# Mutations in a minibinder designed against a HicB-like antitoxin protein

The target is a bacterial HicB-like antitoxin of toxin-antitoxin system domain-containing protein.

Target sequence: MKTYAFKIVVEPDDGRWFARCPALEKYGAATWGYTEEEACRHIREVVQMVVEELSEDGVPIPTLTL

Starting binder sequence: PPEEIESAGEGEFRIELEVEIRGGGRKRVYLPSGPFRFRSPAERRRLLERLRERFSEFLSSPSSSSERVRRFAEAFEELAERIERRLDQ

The two are predicted to dock like this:
């Protein structure tokens, strides 16, 4: 079982919180929430999906090796 | 019915997020998550619809981030189409 590590940026945007994963930018790994916590939950869903798809395709996953 | 508890061996993984929260003071938060099992095709379809809706909703209110978000949405749609092609098989 493998652990994938990513940096995430969450920032305010007009009363909402925009979350993105820079390492997965080319896969559109970004989303938003009404709160910091919600944005974090949402981006985790996205990152999980990207990891699932890249793993199934045998594509290297650009992750932080920790 | 047998116990379906072998649990392992079908692509479980964990995610660790190092989150930098900006706005009024920089924070860094580590969010370990998992283990995760790979989602079913039905779950993935529902997630794709939610993610598309979230992009559309965000872009319906233009902001200083709109151009950047649109680029993410375009990249996401390319991935989503690839996923849907696989799920249709």
């Amino acid at each position: 079982m493998k652990t994938y590590a990513f940096k995430i940026v969450v920032e305010p945007d007009d009363g909402r919180w925009f979350a993105r994963c820079p390492a997965l930018e080319k896969y559109g790994a970004a989303t938003w929430g009404y709160t910091e916590e919600e944005a974090c939950r949402h981006i985790r869903e996205v990152v999980q999906m990207v990891v699932e798809e890249l793993s199934e395709d045998g594509v290297p996953i650009p992750t932080l090796t920790l | 019915p047998p116990e379906e508890i072998e649990s392992a061996g079908e692509g479980e993984f964990r995610i660790e997020l190092e989150v930098e929260i900006r706005g009024g003071g920089r924070k860094r938060v580590y969010l370990p998550s998992g283990p995760f099992r790979f989602r079913s095709p039905a779950e993935r379809r529902r997630l794709l619809e939610r993610l598309r809706e979230r992009f559309s909703e965000f872009l319906s209110s233009p902001s200083s981030s709109s151009e950047r978000v649109r680029r993410f949405a375009e990249a996401f749609e390319e991935l989503a189409e690839r996923i849907e092609r696989r799920l249709d098989q």

All structures and mutational effects described here come from computation, not from experiment.

1. Mutating the starting binder from E to D at position 16, F to A at position 36 and F to L at position 76 is predicted to be tolerated. In the binder's first strand, D16 keeps the backbone hydrogen bonds to target Y4 and F6 but loses contact with T3 and A5. The smaller residues at 36 and 76 only graze the target. Here and below, the parent sequence changes only when a variant improves on it.

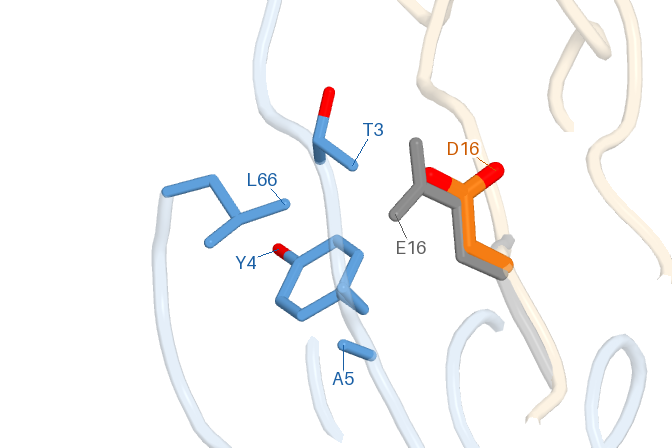
E to D at position 16 beside target T3, Y4, A5 and L66, with the old side chain gray, the new one orange and target residues blue. The close-ups each come from a single predicted structure, whose polar contacts are dashed; the text counts only contacts that most of the models share.

2. The calculation is indifferent to V to F at position 19, R to S at position 39 and F to Y at position 72. Binder F19 keeps the contacts with target I8, V10 and C40 and adds I43. Loop residue S39 gives up a salt bridge to target E52 but still hydrogen-bonds to it, and binder Y72 covers the same patch as the phenylalanine.

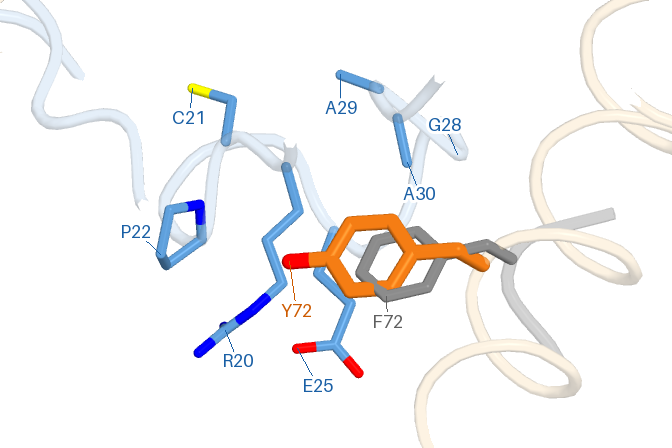
F to Y at position 72, with target R20, E25, G28, A29 and A30.

3. For E to L at position 12, L to W at position 48 and F to M at position 55, the predicted effect is neutral. Binder L12 still rests against target M1, and binder W48 against target M49, so neither finds a new partner. In the binder's second helix, M55 makes fuller contact with target A30.

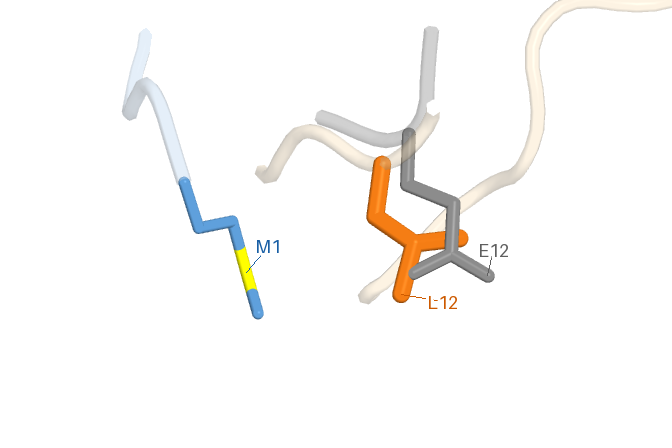
E to L at position 12, next to target M1.

4. S to T at position 63 with A to S at position 75 is computed to make little difference. The loop threonine retains a hydroxyl and the hydrogen bond to target D13, while adding contact with D13 and D14. Binder position 75 stays at the fringe of the target's E25–G28 loop.

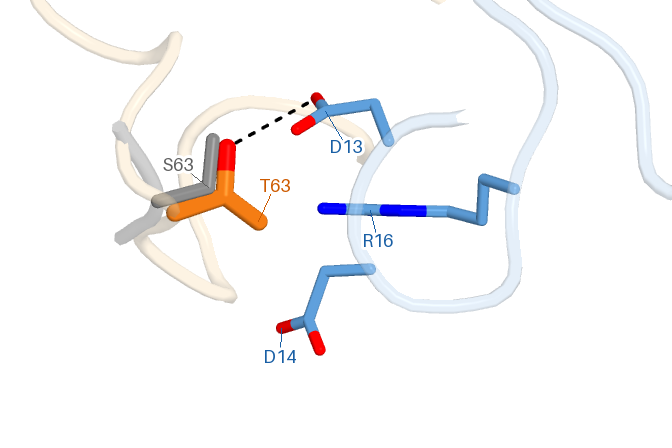
S to T at position 63, with target D13, D14 and R16.

5. R to K at position 14, L to K at position 51 and F to I at position 76 are together predicted to be tolerated. Binder K14 reproduces the arginine's contacts. Binder K51 trades contact with target M49 for hydrogen bonds to the backbone of target G28 and A30, a possible compensation, while binder I76 largely withdraws from the interface.

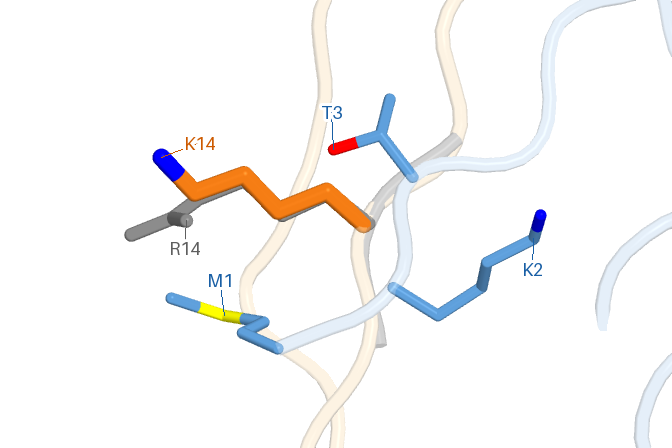
R to K at position 14, with target M1, K2 and T3.

6. The variant with L to Y at position 31, R to Q at position 54 and E to F at position 57 is disfavored by the calculation. In the binder's second helix, uncharged Q54 still hydrogen-bonds to target H42 but loses the salt bridge to E45 and the hydrogen bond to W32. Binder F57 loses contact with target W32 and the hydrogen bond to Y34. Since binder Y31 still meets target C40, the helix mutations are the likelier cause.

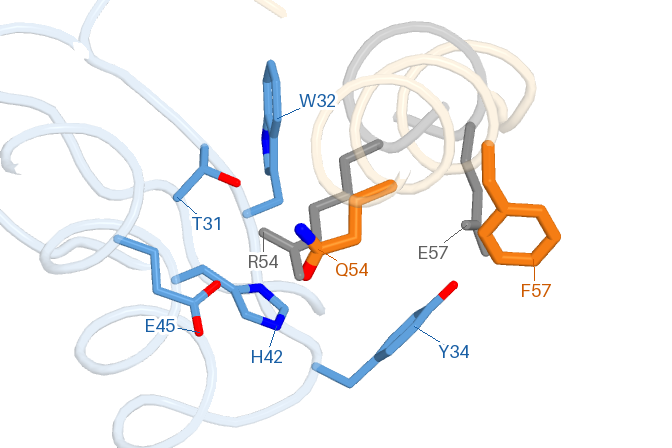
R to Q at position 54 and E to F at position 57, with target W32, Y34, H42 and E45.

7. With F to L at position 13, V to I at position 19 and I to N at position 83, the predicted effect is negative. The ring of binder F13 lies against target Y4, Q48, V51 and E52, a site that leucine hardly reaches. This loss plausibly dominates, because binder I19 keeps the valine's partners and binder N83 still engages target M49 and E53.

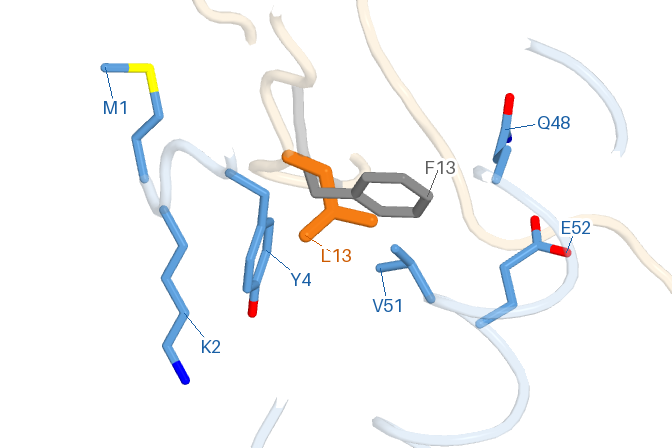
F to L at position 13, among target Y4, Q48, V51 and E52.

8. V to L at position 19 and K to M at position 27 leave the prediction essentially unchanged. Binder L19 touches target I8 and C40 but no longer V10. In the binder's second strand, methionine removes the salt bridge to target E36, which suggests that this ion pair is dispensable.

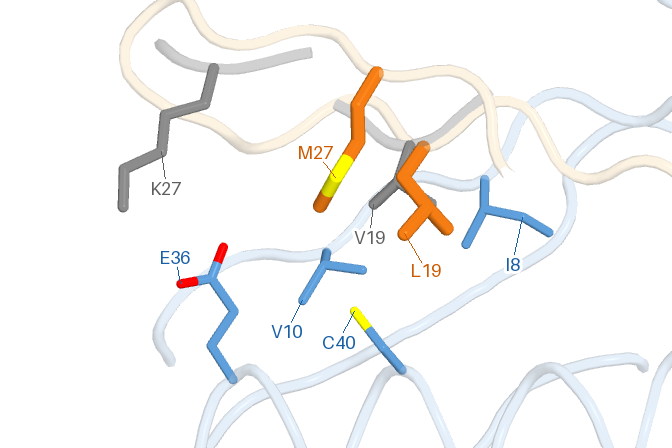
V to L at position 19 and K to M at position 27, with target I8, V10, E36 and C40.

9. Combining R to S at position 22 with F to Y at position 36 is computed to be neutral. Binder S22 preserves the backbone hydrogen bond to target V10. It loses the salt bridge to target E11 but also removes a positive charge near target R20, and these effects may cancel. Binder Y36 contacts target Q48 but not R44.

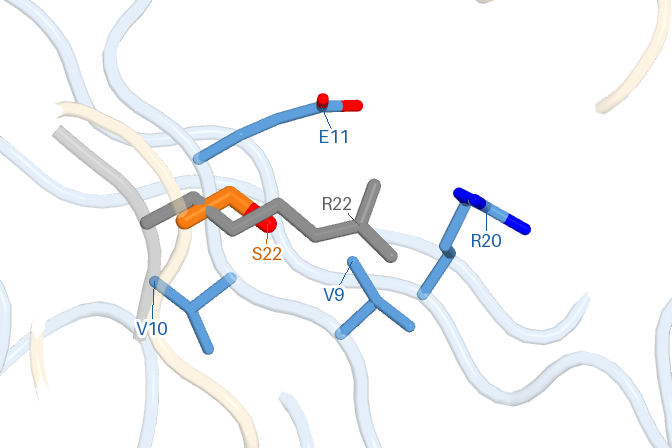
R to S at position 22, with target V9, V10, E11 and R20.

10. F to M at position 38, F to I at position 76 and R to H at position 82 are jointly computed to be unfavorable. Loop residue F38 spans target E52, S55 and E56, whereas methionine reaches only E52. Binder H82 replaces a salt bridge to target D57 with a hydrogen bond. Because binder I76 is tolerated in variant 5, positions 38 and 82 are the more probable sources of the penalty.

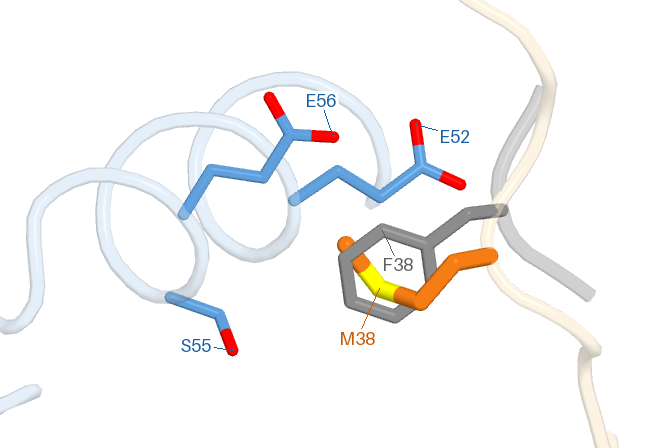
F to M at position 38, with target E52, S55 and E56.

11. Introducing R to P at position 22, R to Y at position 44 and A to L at position 75 is predicted to be damaging. Proline has no amide hydrogen, and the backbone bond to target V10, which serine preserves, disappears. Binder Y44 touches target M49 and E52 but forfeits the salt bridges to E53 and E56. Either loss could be responsible, while binder L75 remains peripheral.

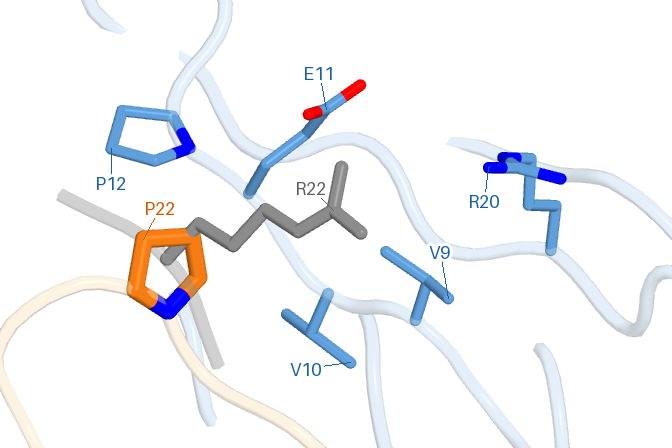
R to P at position 22, with target V9, V10, E11 and P12.

12. The calculation neither favors nor disfavors R to K at position 14 with S to N at position 65. Lysine again behaves like arginine. In the binder's third helix, N65 adds a backbone hydrogen bond to target D13 and contact with F18, perhaps offset by the loss of nearby backbone bonds to target R16.

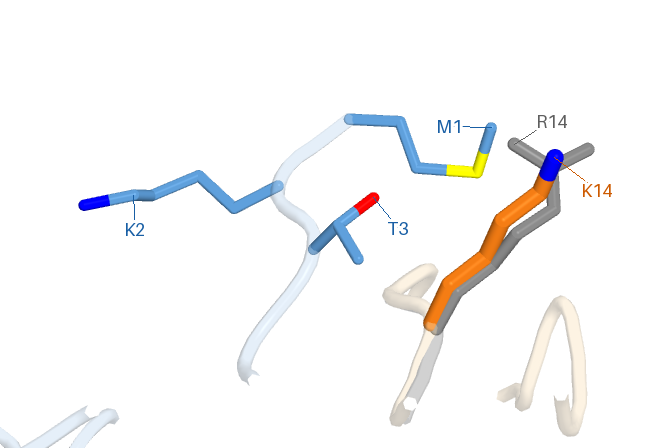
R to K at position 14, alongside target M1, K2 and T3.

13. The variant with P to N at position 1, R to G at position 14 and E to L at position 16 is favored by the calculation and becomes the parent sequence. Both strand positions keep their backbone pairing, although G14 loses contact with target M1 and T3. Binder L16 meets target A5 and L66 instead of T3 and A5, and these nonpolar neighbors may suit leucine better than glutamate. Position 1 makes no lasting contact, but no mutation is tested alone, so credit cannot be assigned.

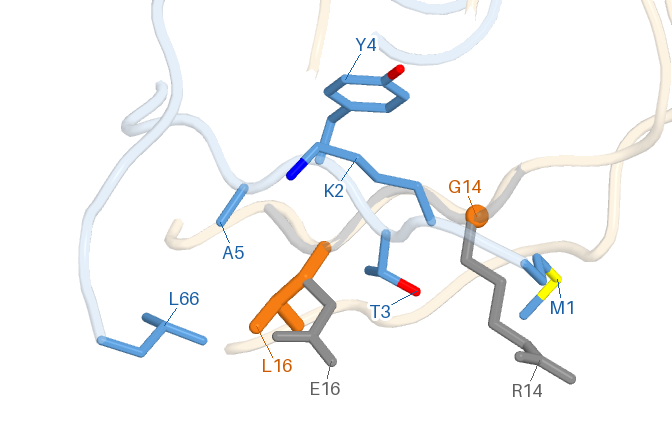
E to L at position 16 and R to G at position 14, with target M1 through A5 and L66.

14. Against this new parent sequence, S to P at position 7 with R to Q at position 54 has a negative predicted effect. Binder Q54 loses the interactions with target W32 and E45 and only brushes H42. Together with variant 6, this points to a need for arginine, although proline could also disturb the binder's first helix, away from the interface.

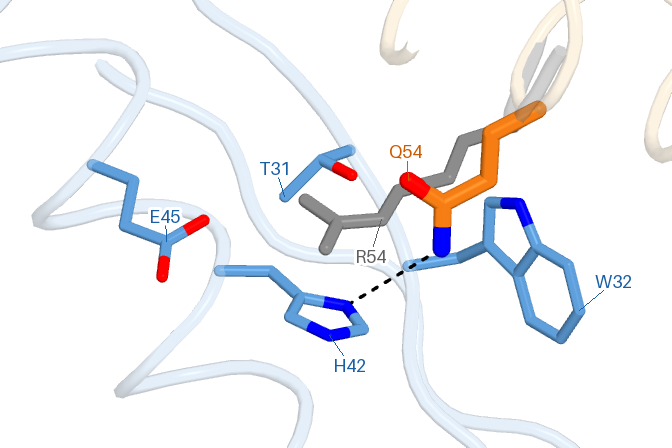
R to Q at position 54, with target T31, W32, H42 and E45.

15. F to L at position 36 with S to T at position 61 is predicted to be advantageous, and both mutations join the parent sequence. Binder L36 keeps contact with target Q48 but not R44, and binder T61 keeps the backbone hydrogen bond to target R16. These local contacts do not explain the gain. Elsewhere, binder L17 gains contact with target V47, binder S33 a hydrogen bond to target R44, and binder R44 a salt bridge to target E52.

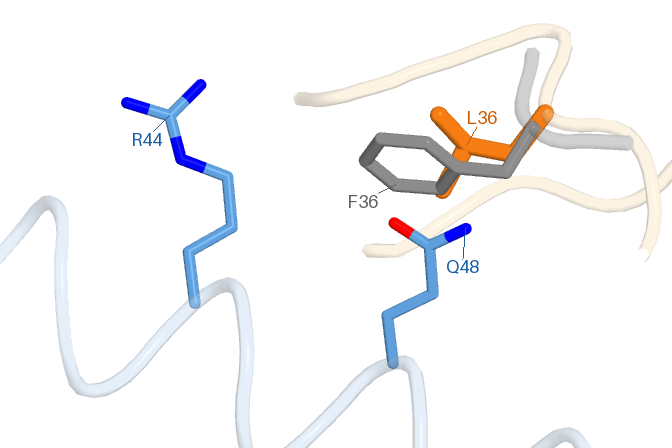
F to L at position 36, with target R44 and Q48.

16. E to T at position 6, L to F at position 17 and P to S at position 62 are computed to be unfavorable, so the parent sequence stands. Binder F17 retains target I8, R44 and V47 but loses F6, while its strand neighbors I15 and V19 lose target V47 and C40, respectively. The larger ring may fit poorly between the target's strand and helix. The other mutated positions make little or no contact.

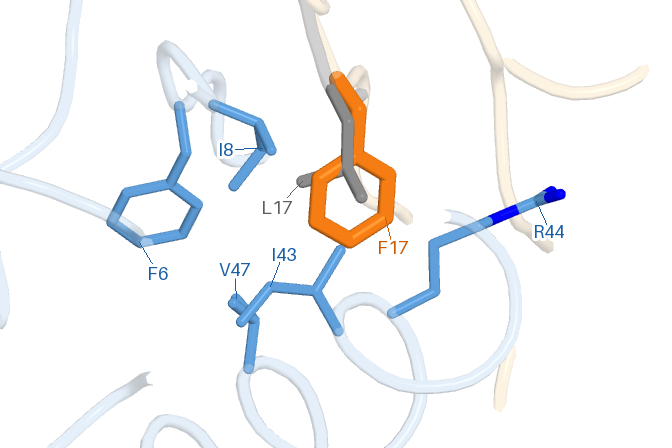
L to F at position 17, among target F6, I8, I43, R44 and V47.

The best design overall is variant 15, which carries N1, G14, L16, L36 and T61. It is predicted to be far better than the starting binder, and its interface is modelled with confidence.

Final binder sequence: NPEEIESAGEGEFGILLEVEIRGGGRKRVYLPSGPLRFRSPAERRRLLERLRERFSEFLSTPSSSSERVRRFAEAFEELAERIERRLDQ

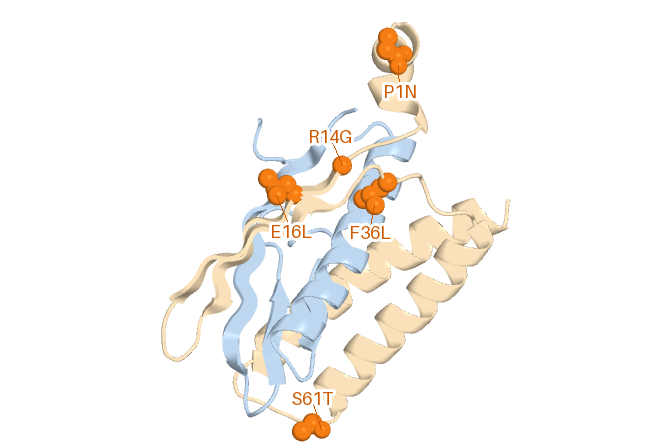
The final complex, with the target pale blue, the binder pale orange and side chains that differ from the start as orange spheres.

The predictions favor a binder strand whose backbone, at alternating positions from 14 to 22, pairs with target K2 through V10. Those side chains can vary where tested, with G14 and L16 in the preferred combination, but proline at 22 appears best avoided. Hydrophobic residues at 15, 17 and 19 face the target's strand and helix; leucine seems preferable to phenylalanine at 17, whereas 19 accepts larger side chains. Aromatic rings appear worth keeping at binder positions 13 and 38, but are unnecessary at 36 and 76.

In the binder's helices, the predictions favor retaining R54 against target W32, H42 and E45, and probably R44 and R82 near the acidic stretch from target E52 to D57. Binder F58 and F72 provide broad aromatic contact around target F18, although the need for a ring at either is untested. Trimming the rings at 13 and 38 or replacing those arginines is best avoided, with the caveat that each preference is inferred from variants carrying several mutations.